User: A glutamate on one of the target's helices is hydrogen-bonded to the CDR2 loop of this nanobody. The target is a DUF6415 family natural product biosynthesis protein from Streptomyces decoyicus.

Target sequence: MDTERAQLTAAEDAPPIDTATIEATIAQAVRAGNRPAVTGELVDLHTLLCGHIALLIPPVRTAAELLWRGGHEWHRQTARLDGIERQVAHGLGDSDFSGIVQVQLLARDCRWLLDECTTRVIR

Starting nanobody: QVQLVESGGGLVRTGGSLRLSCAASGSNLSNWLRKWYRQAPGLQREWIATITSSGVTGYASSVEGRFTGSRENEETVYLYLNNLEPEDTAVYYCEVLPYPPLRTYWGQGTQVTVSS

What does the interface look like?

Reply: All structures and binding effects here are computed rather than measured, and may be mistaken. Numbering runs sequentially along each chain, with no antibody scheme.

The glutamate is the target's Glu85, bonded to the binder's Thr52 and Ser54. Nearby, binder Val56 rests on Glu85 and Arg86, and binder Thr50 on Ala89. Leu33 in CDR1 meets the target's Cys50 and Val88, while CDR3 covers the helical stretch from Thr47 to Leu55 and reaches Pro15. Each round is compared with the incumbent, the best design so far.

User: What does N31D/G58S do, in CDR1 and CDR2?

Reply: Predicted affinity is far lower. Binder Asn31 only grazes the target's Ala54 and Pro58, and Gly58 grazes Ala89, yet the variant has no reliable bound arrangement. This round cannot separate the added charge from the lost glycine.

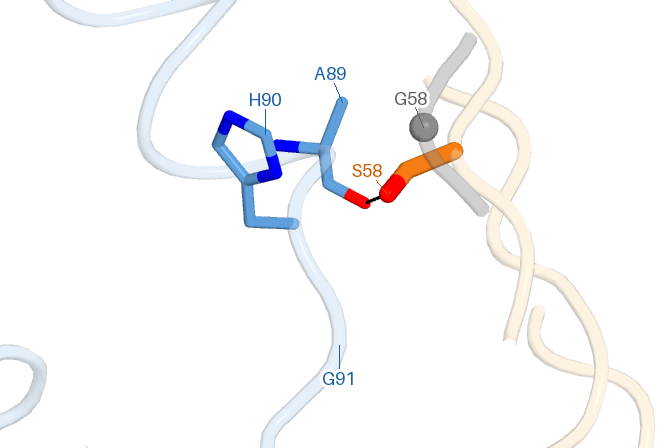
G58S near Ala89, His90 and Gly91, with the old side chain gray, the new one orange and target residues blue. Each close-up shows one of several predicted models, with close polar atoms joined by dashes; the text goes by what most predictions agree on, which may be fewer bonds.

User: And L102Q, in CDR3?

Reply: Predicted binding is essentially unchanged. Leucine lies against the target's Leu48 and Gly51, whereas the polar glutamine finds no lasting partner. Binder Pro101 picks up Leu48, and Tyr99 picks up Pro15 and Gly51, which may compensate. The starting design stays.

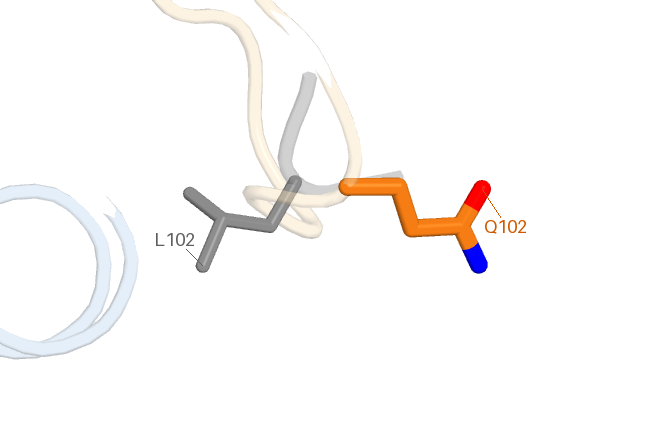
L102Q, with the old binder laid onto the new pose and no target residue close enough to draw.

User: What about G58I?

Reply: It is expected to hurt badly. In place of glycine's light touch on the target's Ala89, there is no dependable model of the complex. A branched side chain may simply not fit there.

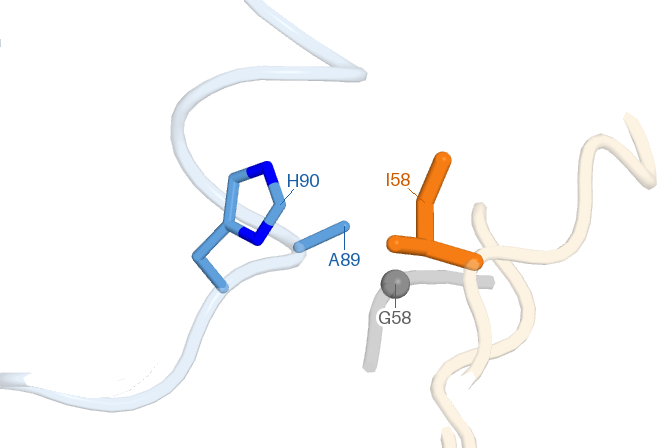
G58I beside the target's Ala89 and His90.

User: How does K35T/Y99F fare?

Reply: Predicted binding is greatly reduced. In the incumbent, Lys35 brushes the target's His46 and Tyr99 leans on Leu55. With a charge removed from CDR1 and a hydroxyl from CDR3, the binder has no convincing placement. Either substitution could be responsible.

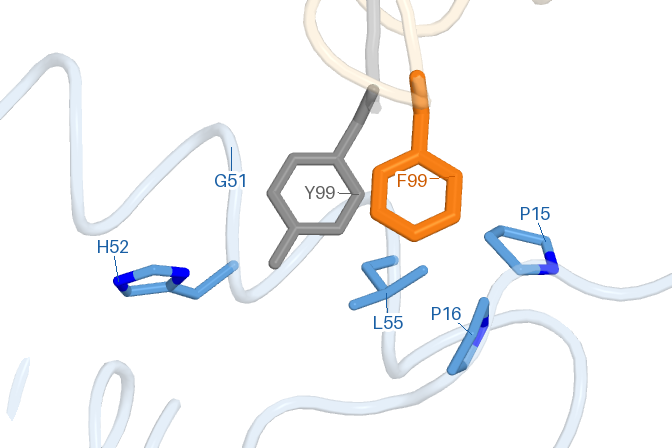
Y99F laid onto the earlier design's pose, near Pro15, Pro16, Gly51, His52 and Leu55.

User: What happens with V56W, in CDR2?

Reply: Predicted affinity is lower. Tryptophan covers the same target residues as valine, Glu85 and Arg86, and binder Thr52 gains contact with Ala89. The contacts don't explain the loss, though the large double ring may sit awkwardly.

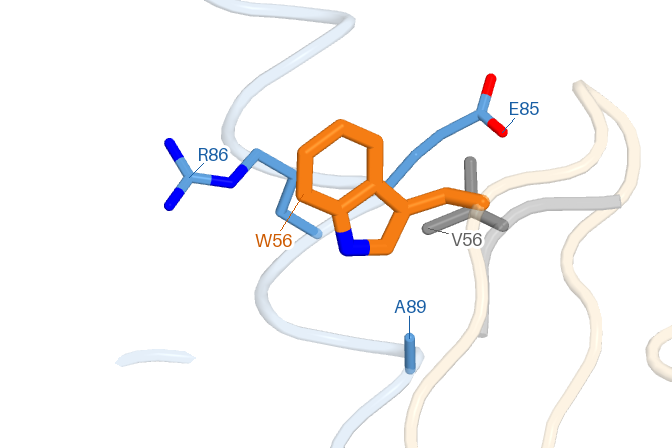
V56W with the target's Glu85, Arg86 and Ala89.

User: And V56F?

Reply: This is expected to help, and it becomes the incumbent. Phenylalanine keeps valine's contacts with Glu85 and Arg86 and extends to the target's Asp82. Charged side chains have nonpolar stems, and a flat ring plausibly covers them better than valine does.

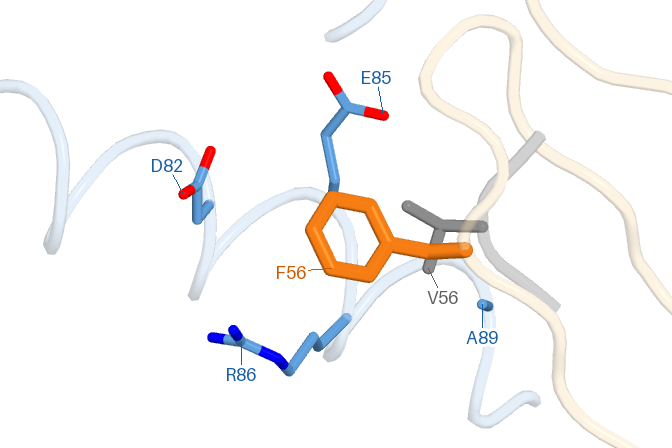
V56F with the target's Asp82, Glu85, Arg86 and Ala89.

User: What does F56H do?

Reply: Predicted affinity is much lower. Histidine retains only the target's Arg86, losing Asp82 and Glu85. Its smaller, more polar ring seems a poor cover for this patch.

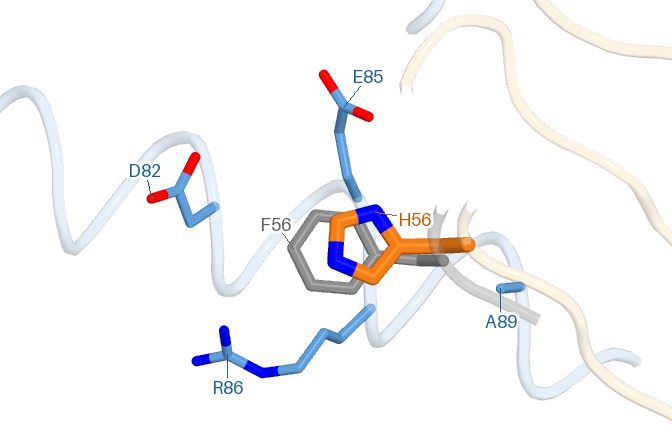
F56H with the target's Asp82, Glu85, Arg86 and Ala89.

User: How about F56Y?

Reply: Predicted binding is about the same, so Phe56 stays. Tyrosine keeps the packing against Asp82, Glu85 and Arg86 and adds a hydrogen bond to Asp82. That bond may merely repay the cost of taking both groups out of water.

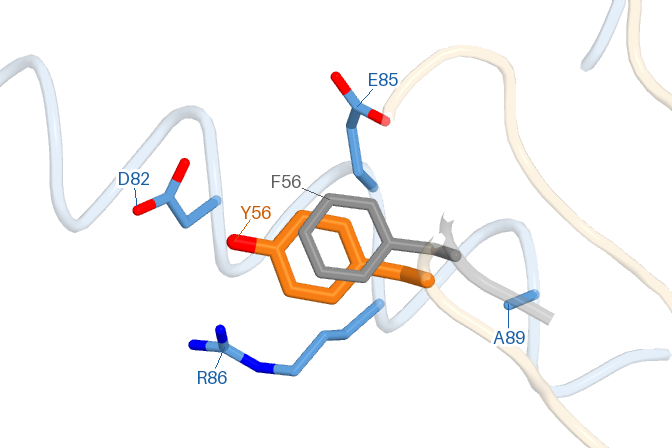
F56Y with the target's Asp82, Glu85, Arg86 and Ala89.

User: What comes of T50I, also in CDR2?

Reply: Predicted binding is sharply reduced. Isoleucine rests on the target's Ala89 as threonine does, but the binder shifts, and its Leu97 gains contact with Cys50. The extra bulk or the missing hydroxyl may disturb how the nanobody sits.

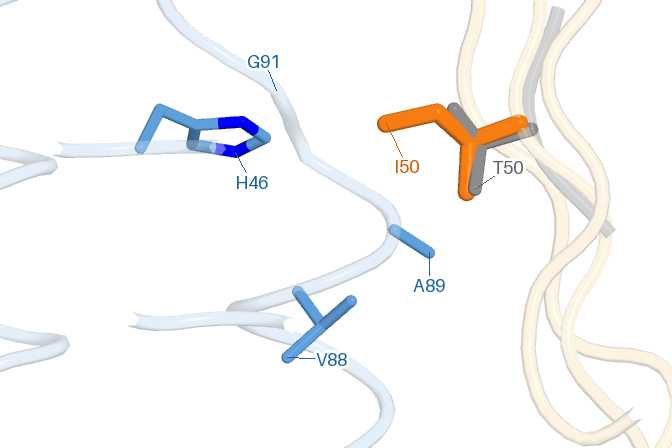
T50I among the target's His46, Val88, Ala89 and Gly91.

User: And N28S/F56V?

Reply: The pair is expected to hurt. In CDR1, serine loses asparagine's faint contact with the target's Ala11. Valine at 56 gives up Asp82, while framework Trp47 gains the target's Asp94. Undoing V56F could account for the decline, but N28S is not tested alone.

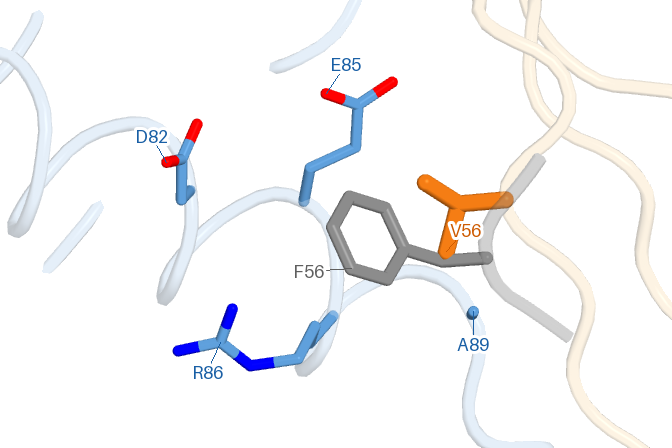
F56V with the target's Asp82, Glu85, Arg86 and Ala89.

User: What is the effect of G58V?

Reply: Predicted affinity is far lower. Glycine just reaches the target's Ala89, and with valine, as with isoleucine, no trustworthy complex emerges. Both branch close to the backbone, where space may be short.

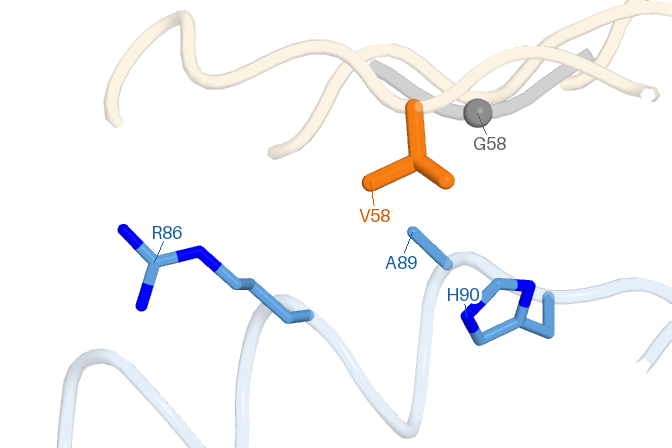
G58V near the target's Arg86, Ala89 and His90.

User: And G58S by itself?

Reply: It too is expected to hurt severely. Even serine beside the target's Ala89 leaves the binding arrangement uncertain, so it could explain the first round without N31D. Position 58 apparently needs glycine, for close approach or for its backbone freedom.

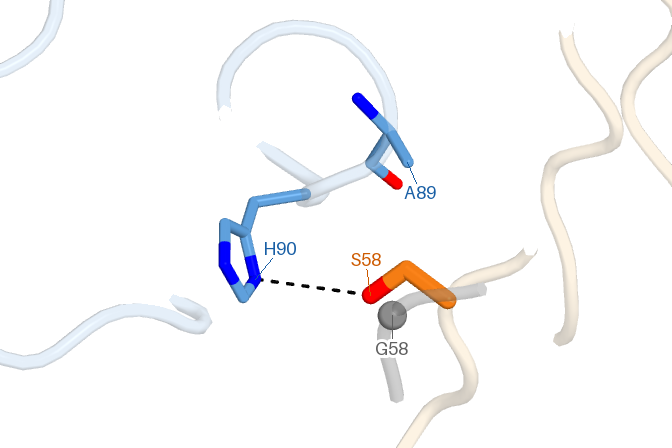
G58S beside the target's Ala89 and His90.

User: What does W32V do, in CDR1?

Reply: Predicted binding is reduced. Neither tryptophan nor valine holds a consistent target contact here, so direct contacts don't explain it. The binder moves and its Trp47 meets Asp94, hinting that the large ring supports the loop or its placement.

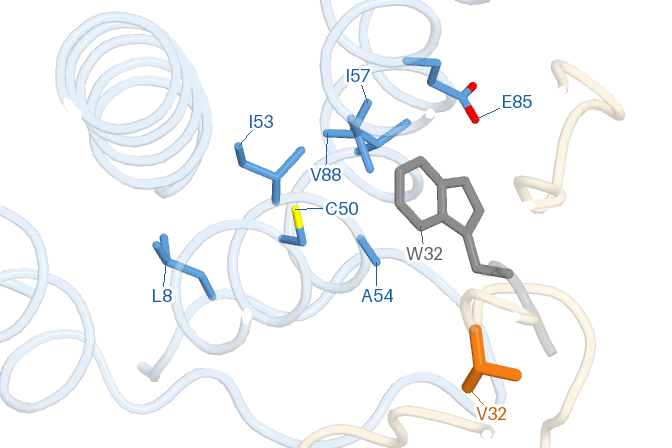
W32V with target residues including Ile53, Ala54, Ile57, Glu85 and Val88.

User: How does S30Q fare, in the same loop?

Reply: Predicted affinity is neither clearly higher nor lower. Serine skims the target's Ala11, and the longer glutamine settles on nothing. The binder shifts, with Tyr99 replacing Leu97 against the target's Gly51, apparently an even trade. Ser30 stays.

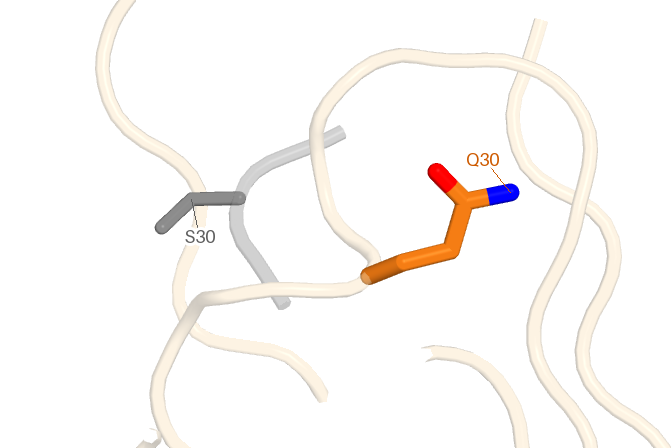
S30Q, with the old binder laid onto the new pose and no target residue near enough to show.

User: What about S54H, in CDR2?

Reply: Predicted affinity is lower. Histidine keeps serine's hydrogen bonding to Glu85, adds a backbone bond to it and lies against Glu85 and Arg61. Binder Tyr99 and Pro101 also gain contacts around the target's Gly51. These gains don't explain the result, though crowding a ring between charged side chains may carry a cost.

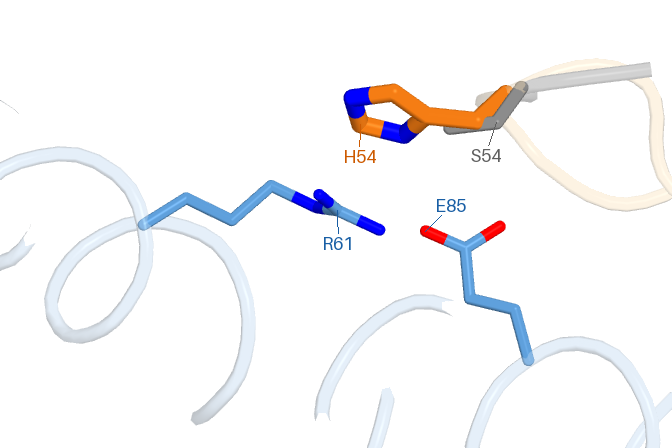
S54H with the target's Arg61 and Glu85.

User: And N28L?

Reply: Predicted binding is effectively unchanged, and it is not kept. Asparagine's marginal contact with the target's Ala11 disappears, and binder Leu97 gains Cys50. Leucine finds no surface to bury against, suggesting that position 28 is peripheral.

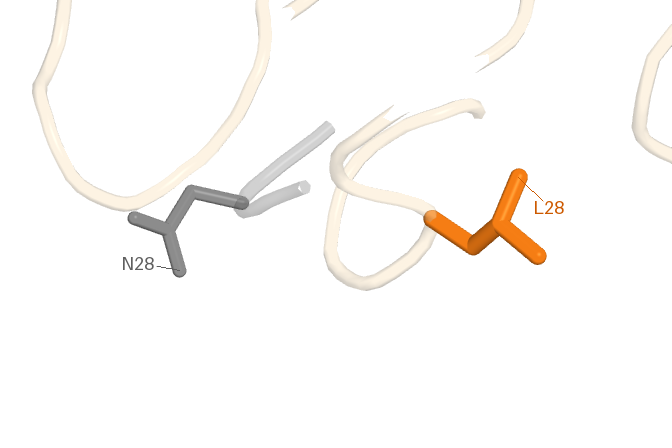
N28L, with the old binder laid onto the new pose and no target residue within drawing range.

User: What happens with S53G, in CDR2?

Reply: Predicted binding is improved, and Gly53 joins Phe56 in the incumbent. Serine and glycine both only brush Glu85, and binder Leu97 loses the target's Gly51, so the contacts offer no explanation. Glycine may ease the turn between Thr52 and Ser54, the residues that hold Glu85.

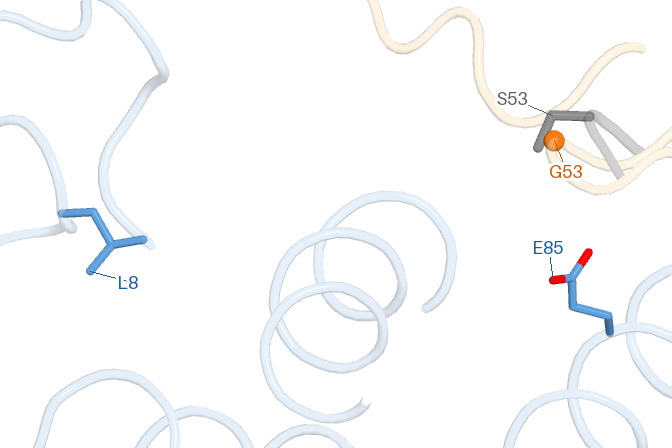
S53G with the target's Leu8 and Glu85.

User: How does W32I/T50L do?

Reply: Together they are expected to hurt a great deal. In this incumbent, Trp32 nestles against the target's Ala54, Ile57, Glu85 and Val88, and isoleucine keeps none of that. Leucine at 50 touches Val88 as well as Ala89, the binder shifts, and its Leu97 gains Thr47. Earlier substitutions at each position are also unfavorable, so both may contribute.

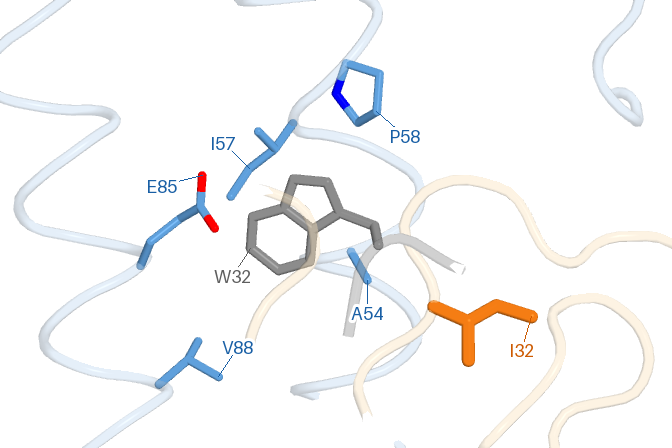
W32I with the target's Ala54, Ile57, Pro58, Glu85 and Val88.

User: And S30N/L102G?

Reply: Predicted affinity is higher, and both are carried forward. Where serine only grazes the target's Ala54, Asn30 hydrogen-bonds to its backbone. Leu102 has no stable contact in the incumbent, and glycine lightly touches Thr47 and Leu48. Binder Trp32 also gains Ile53, Leu97 regains Gly51, and Pro101 reaches Leu55. The new bond and a more flexible CDR3 could both help, but neither is isolated.

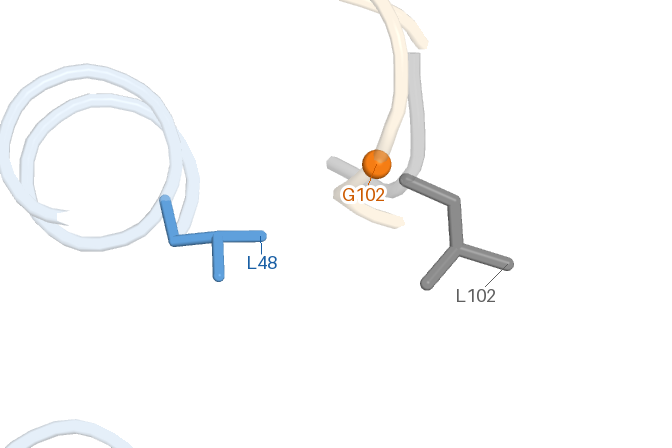
L102G beside the target's Leu48.

User: Which design is best overall?

Reply: The one carrying S30N/S53G/V56F/L102G. Its predicted affinity is far higher than that of the start, and its interface is modelled with confidence.

Final nanobody: QVQLVESGGGLVRTGGSLRLSCAASGSNLNNWLRKWYRQAPGLQREWIATITGSGFTGYASSVEGRFTGSRENEETVYLYLNNLEPEDTAVYYCEVLPYPPGRTYWGQGTQVTVSS

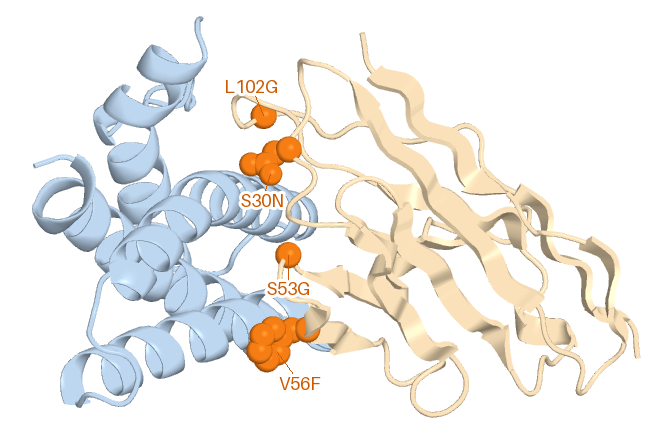
The whole final complex, with the target pale blue, the binder pale orange and the side chains that differ from the start as orange spheres.

User: What does this target want from a binder?

Reply: The predictions favor small polar residues around the target's Glu85, with binder Thr52 and Ser54 supplying hydrogen bonds and glycine between them. Across the target's Asp82, Glu85 and Arg86, they favor a six-membered aromatic ring at binder position 56, either phenylalanine or tyrosine. Beside the target's Ala89, they favor keeping Thr50 and Gly58.

In CDR1, the large ring of Trp32 covers the largely nonpolar patch formed by the target's Ile53, Ala54, Ile57 and Val88, with Leu33 alongside on Cys50 and Val88. In CDR3, Leu97, Tyr99 and Pro101 spread nonpolar surface over the target's Gly51, His52, Leu55 and Pro15, and framework Ser61 adds a hydrogen bond to Asp94. Asn30 and Gly102 are favored as a pair, while position 28 seems more tolerant.

On the binder, the predictions argue against a side chain at 58, a bulkier hydrophobic residue at 50, a smaller one at 32, histidine at 54 or 56, tryptophan at 56, and K35T/Y99F together. Extra contacts alone do not ensure better predicted binding, and room to fit seems to matter as much.